The target is a PAS domain S-box-containing protein from Nitrosomonas, and the sequence used here may be just one domain of it.

Target sequence: MNITSENTAELYDSRLQLRNKTTPVTLILTENGTVIESNEKSEKLLGLTIGKTGRKHISSLIPLLTEIDLLEKGNERVNPYLRFLSRIGHRFKVTGAQGRELSCLLYFSDIEYDNQHLIMVMIHPA

Starting design, a 91-residue minibinder: MSKEELIKALKLMIIAIDAAMEGDEDAKKIIKKYMSSGVFLESILDSFESNGIDVEEVFEDFKEAPSNKKGLYPLRKKHFQRMLEVLEEMN

The target's site includes helical residues L64, E67, P80, Y81, R83, F84, R87 and I88, along with loop residues such as I68, E72, K73, R77 and G89 to R91. Every structure here is predicted, and each verdict on binding is computed from those models rather than measured. Swaps are always in the binder, and each design is built from and compared with the best design so far.

The first design combines F59->H and L75->V, and it scores far below the start. Binder F59 originally rests against target I88, while L75 only grazes target H90. After the swaps, no reliable placement of the binder emerges. Losing hydrophobic bulk may be responsible, but neither swap can be singled out.

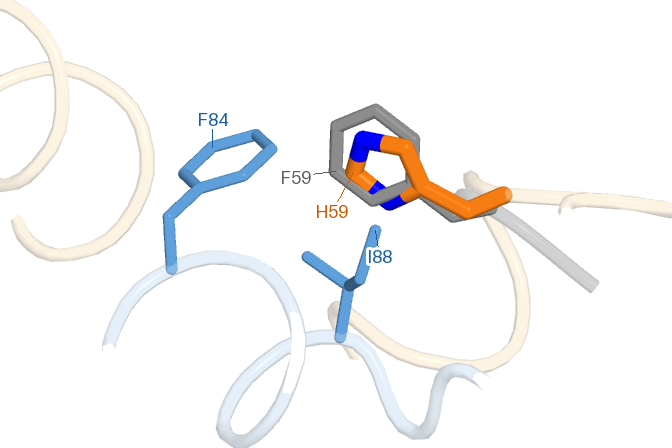
F59->H near target F84 and I88, with the old side chain gray, the new one orange and target residues blue. Throughout, dashed lines are the polar contacts of just the one model drawn; the discussion ignores those that don't recur across predictions.

R76->H is predicted to leave binding about the same. The arginine lies against target Y81, and the histidine keeps that contact while adding a hydrogen bond to it. The extra bond brings no evident gain, and the start remains the best design so far.

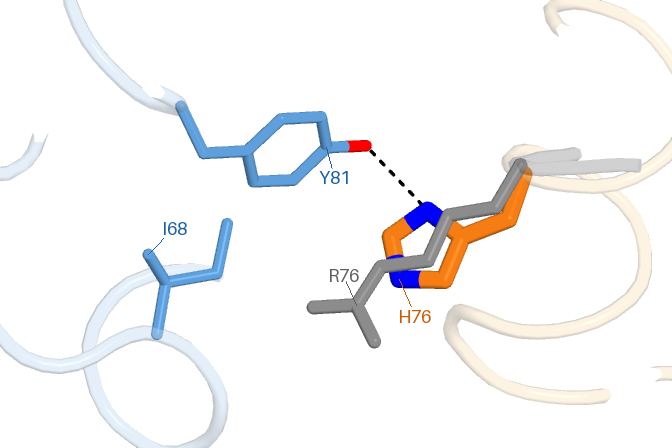
R76->H beside target I68 and Y81.

With E42->Y, the design scores level with the start. The glutamate's salt bridge to target R83 gives way to a tyrosine that leans on target P80 and hydrogen bonds to its backbone. The exchange appears even, and it is not kept.

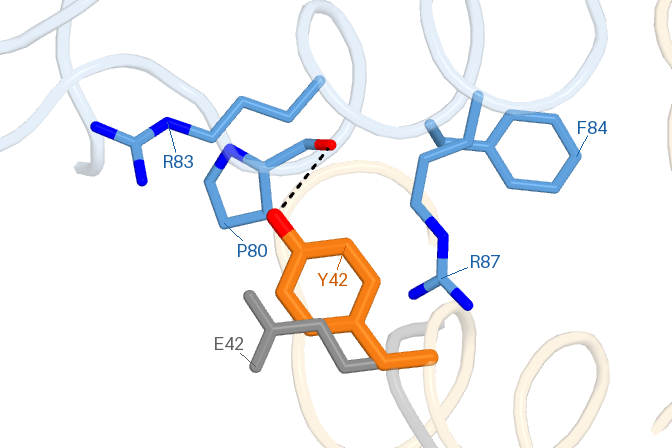
E42->Y with target P80, R83, F84 and R87.

E64->D is computed to be favorable. This loop position has little contact either way: glutamate brushes target H90 and R91, and aspartate brushes R91 and S103. Nearby, however, binder S67 now meets target L64 and hydrogen bonds to target H90, so the shorter side chain may let the loop settle differently. This becomes the best design so far.

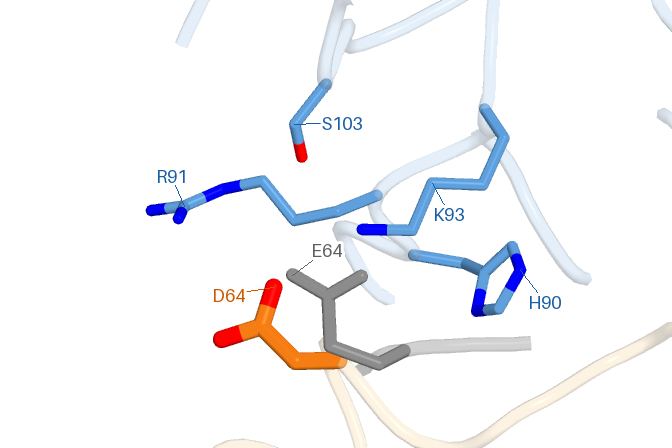
E64->D near target H90, R91, K93 and S103.

F62->L makes no appreciable difference to predicted binding and is set aside. Both side chains merely skim target H90, which suggests that the interface asks little of the aromatic ring.

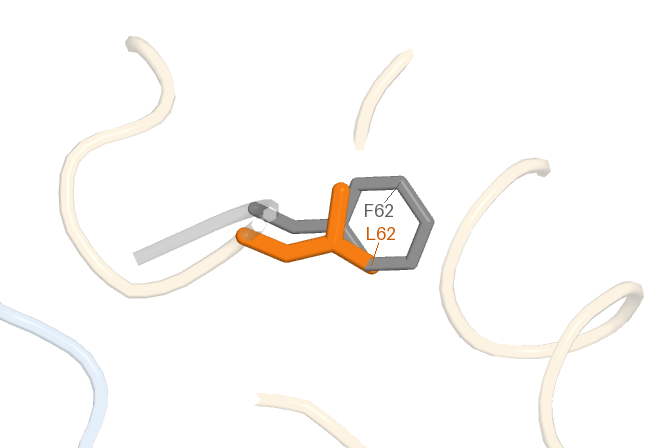
F62->L, with no target residue close enough to be drawn.

The design with D64->L is expected to be a weaker binder. Leucine only grazes target R91, and its binder neighbors lose ground: K63 comes away from R91, and S67 from target L64, although binder L72 picks up the latter. A hydrophobic side chain may suit this loop less well than a polar one. D64 stays.

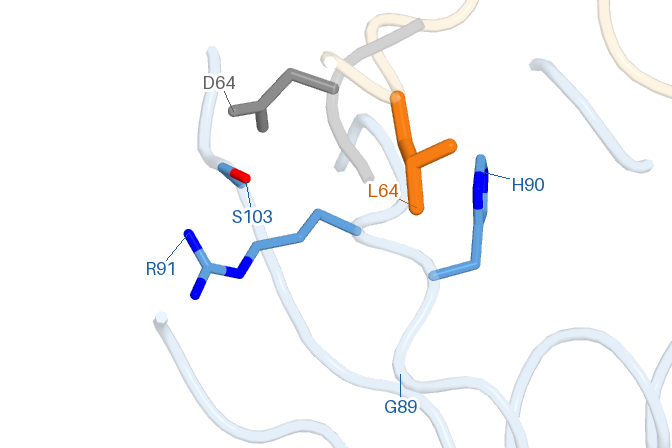
D64->L with target G89, H90, R91 and S103.

Together, D46->E, V55->W, F59->Y and R76->V are predicted to impair binding. Binder E46 lacks the aspartate's salt bridge to target R87, and V76 hardly reaches target Y81. W55 still meets target I88, but Y59 moves from I88 to G89. The whole binder shifts, and its L45 also leaves I88. The larger side chains may crowd this patch, though the cause cannot be isolated and none of the swaps is kept.

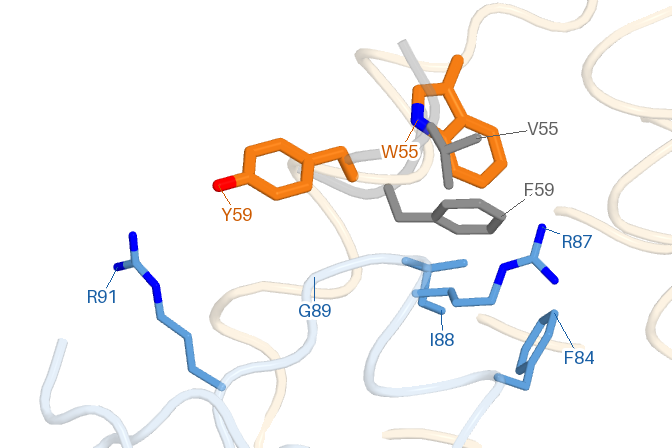
F59->Y and V55->W around target F84, R87, I88, G89 and R91.

K63->R scores above the best design so far and takes its place. Like lysine, arginine lies along target R91 and pairs with it backbone to backbone, despite their shared positive charge. Elsewhere, binder L72 trades target I68 for L64. These similar contacts offer no clear explanation for the gain.

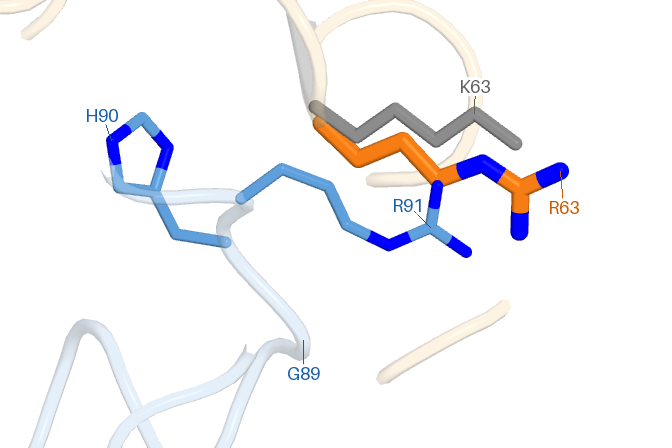
K63->R beside target G89, H90 and R91.

Pairing L72->K with L75->I is computed to be strongly unfavorable. Binder L72 sits against target L64 and Y81, whereas lysine turns to target E67. I75 gains contact with target Y81 and F84, including a backbone hydrogen bond to Y81, but binder E56 loses target I88 and G89, and the bond from binder S67 to target H90 disappears. The rearrangement seems to cost more than it supplies, and both leucines stay.

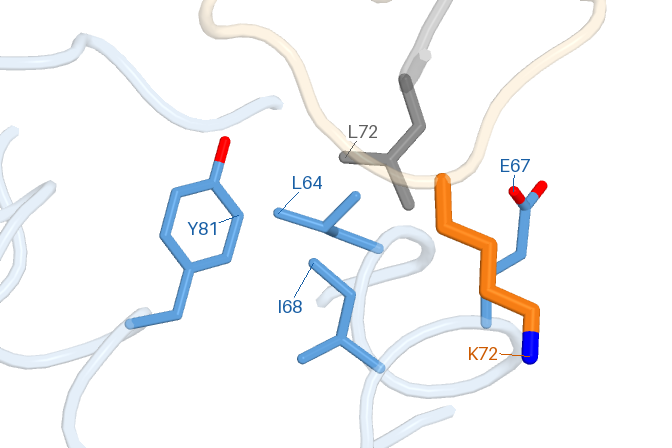
L72->K among target L64, E67, I68 and Y81.

The design carrying S67->N and K69->T scores below the best design so far. Asparagine preserves the hydrogen bond to target H90 and also reaches the target's R91 backbone and K93. Threonine touches target E67 as lysine does, but without the complementary charge, and binder L72 slips from target Y81 to E67. Either loss might outweigh the new contacts, and the pair is dropped.

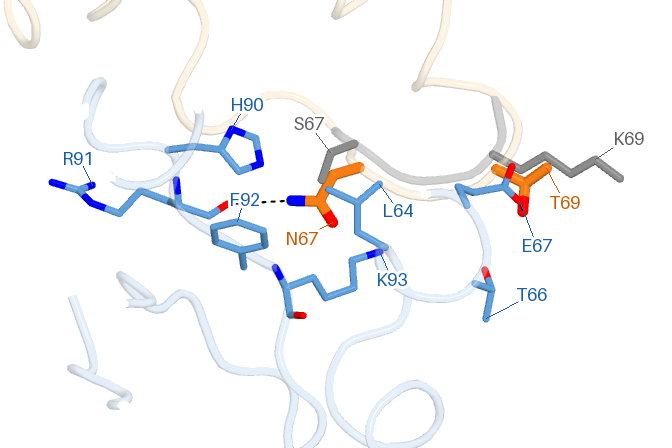
S67->N and K69->T near target L64, E67, H90, R91 and K93.

Combining L12->E, D64->E, S67->N and R76->H is predicted to improve binding. Binder position 12 has no lasting target contact before or after, E64 only brushes target H90 and R91, and N67 gives up the serine's bond to H90. H76 again hydrogen bonds to target Y81.

Other parts of the binder move too. S36 pairs with the backbone of target K73, the G38 backbone bonds to target E72, and E42 forms a salt bridge with target R77, while L45 and D46 release target R87 and L45 leaves I88. The new hold on the target's loop may explain the gain, but no single swap can be credited. All four carry forward.

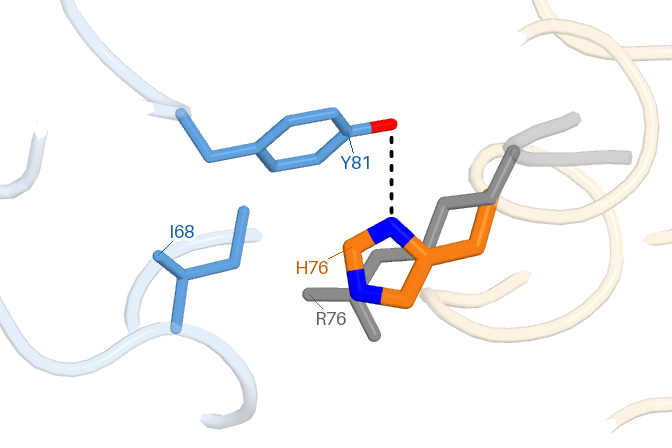
R76->H with target I68 and Y81.

With L45->V and G71->E, the design is expected to be a much weaker binder. Valine still touches target F84 and adds R87, while the new glutamate finds no stable partner where glycine skims target E67. The binder shifts and loses its bonds to target E72, K73 and R77. A shorter side chain on F84 or a negative charge near E67 could each contribute, and neither swap is retained.

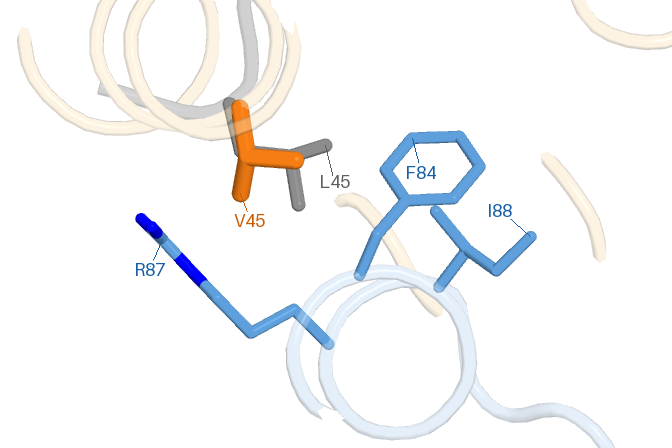
L45->V near target F84, R87 and I88, with the old binder laid onto the new pose.

The set E56->L, G71->L, L72->Y and M83->Q scores far below the best design so far. Binder L56 touches target I88 but forfeits the glutamate's salt bridge to R87. Y72 scarcely reaches target Y81, where leucine engages E67, I68 and Y81. Q83 loses the methionine's contact with target F84, and L71 finds nothing to hold. The binder again moves off target E72, K73 and R77. With so many losses the blame cannot be assigned, and the set is discarded.

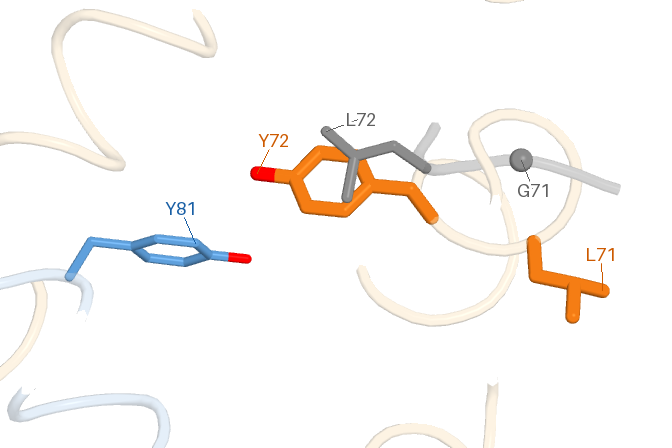
L72->Y and G71->L near target Y81, with the old binder laid onto the new pose.

L41->M with E42->Y is computed to be favorable, giving a new best design so far. Methionine covers target P80, Y81 and F84 just as leucine does, and tyrosine exchanges salt bridges to target R77 and R83 for contact with P80. Binder M35 gains target I68 and a backbone pairing with Y81, and K32 reaches target E67, although binder G38 and L72 lose their bonds to target E72 and E67, respectively. The flexible methionine may allow a closer fit. Still, the tyrosine's earlier neutral result comes from a different background, so the credit stays with the pair.

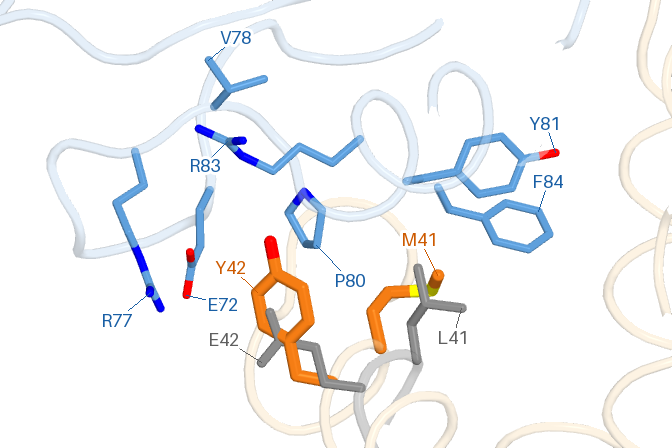
L41->M and E42->Y with target R77, P80, Y81, R83 and F84.

E64->K plus L72->N leaves predicted binding essentially unchanged. Lysine gives up the salt bridge that binder E64 now makes with target R91, while asparagine keeps the leucine's contact with target L64 and adds a hydrogen bond to E67. The effects may cancel, or both may be small. The pair is not adopted.

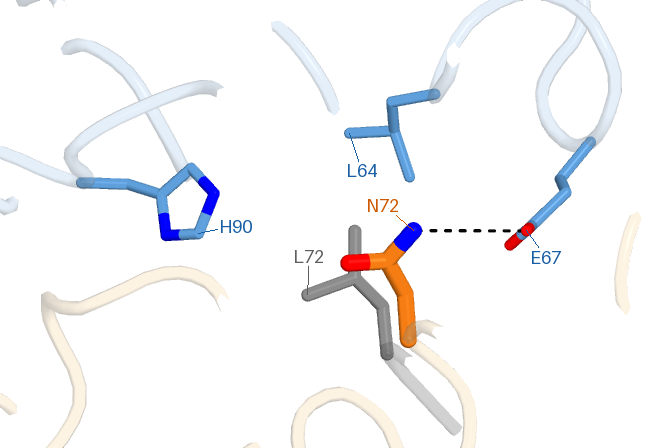
L72->N beside target L64, E67 and H90.

A design with R63->N and E64->D scores on a par with the best design so far, which stays in place. Binder R63 runs along target I88 to R91, with hydrogen bonds involving the backbone, and E64 pairs with R91. Their replacements hardly touch R91. The contacts do not explain why losing so much costs so little.

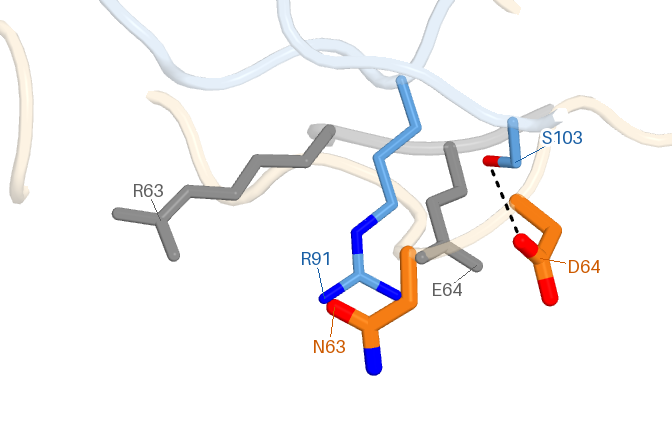
R63->N and E64->D near target R91 and S103, with the old binder laid onto the new pose.

G38->K is predicted to impair binding severely. Glycine sits just within reach of target E72 and P80. Lysine does meet the oppositely charged E72, as does binder S36, but S36 loses its backbone pairing with target K73 and binder K32 leaves target E67. The long side chain probably disturbs a close approach that glycine permits, so G38 stays.

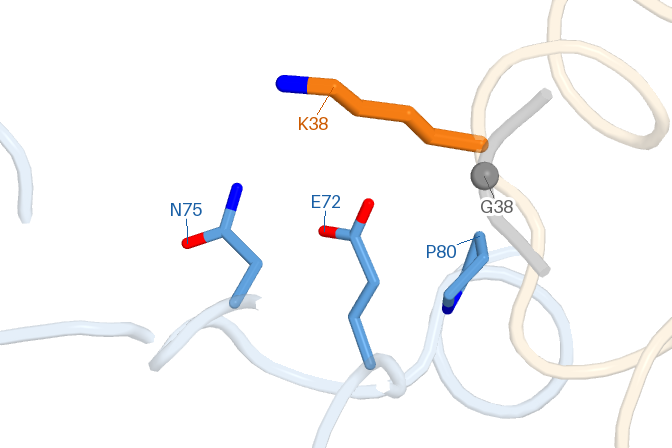
G38->K with target E72, N75 and P80.

Making S2->T, M35->L, L45->V and H79->L together is expected to give a weaker binder. Position 2 has no lasting target contact with either residue. Binder L35 keeps target I68 and Y81 but loses the backbone pairing with Y81, and V45 stays on target F84. L79 touches target Y81 and F84 without the histidine's hydrogen bond to Y81 or its contact with I88. Binder R63 and E64 also loosen their hold. The lost bonds to Y81 are a plausible cause, and these swaps are not kept.

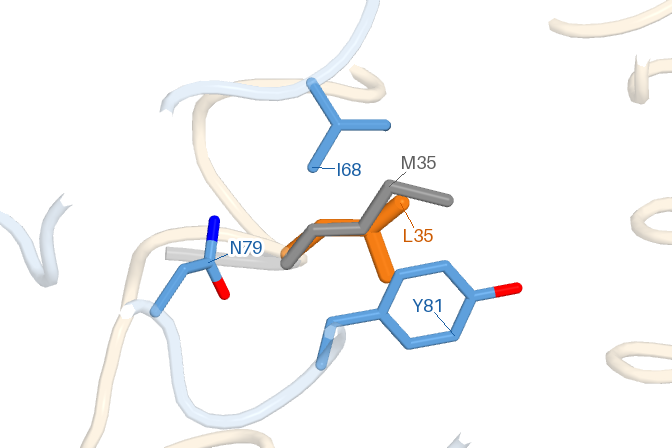
M35->L beside target I68, N79 and Y81.

The best design overall is the one that adds L41->M and E42->Y. It also carries L12->E, K63->R, S67->N and R76->H, with position 64 back at its original glutamate. It scores far above the start, and its interface is predicted with confidence.

Final sequence: MSKEELIKALKEMIIAIDAAMEGDEDAKKIIKKYMSSGVFMYSILDSFESNGIDVEEVFEDFREAPNNKKGLYPLHKKHFQRMLEVLEEMN

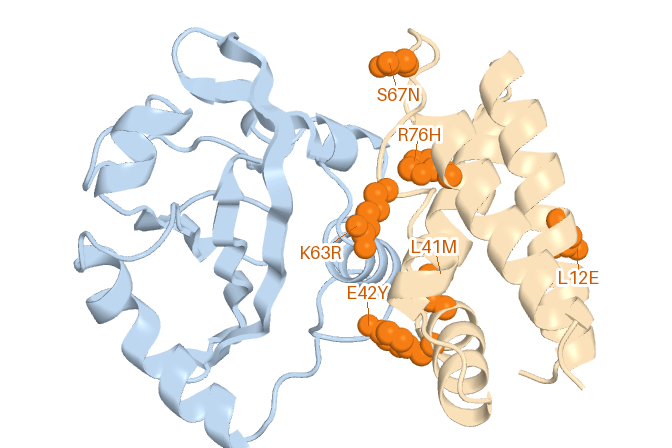
The whole final complex, with the target pale blue, the binder pale orange and side chains that differ from the start as orange spheres.

The predictions favor a binder that covers target P80, Y81, F84 and I88 with hydrophobic side chains, here M41, L45, F59 and M83, joined by Y42 on P80 and F80 on Y81. Target Y81 also takes polar partners: binder H76 and H79 hydrogen bond to it, and M35 pairs with its backbone. At the edges, acidic binder E49 and E56 complement target R87, and S36 pairs with the backbone of target K73, with nearby G38 apparently leaving room for that approach.

The binder loop facing target I88 to R91 is more forgiving. The models prefer arginine to lysine at 63 and aspartate to leucine at 64, yet tolerate other polar pairs there. Binder position 72, against target L64, accepts leucine or, in one combination, asparagine.

The clearest thing to avoid is lysine at binder position 38. Replacing F59 or G71, shortening L45, or putting lysine or tyrosine at 72 also accompanies weaker predicted binding, though always alongside other swaps. An added contact is often not enough, so check what each swap does to the rest of the interface.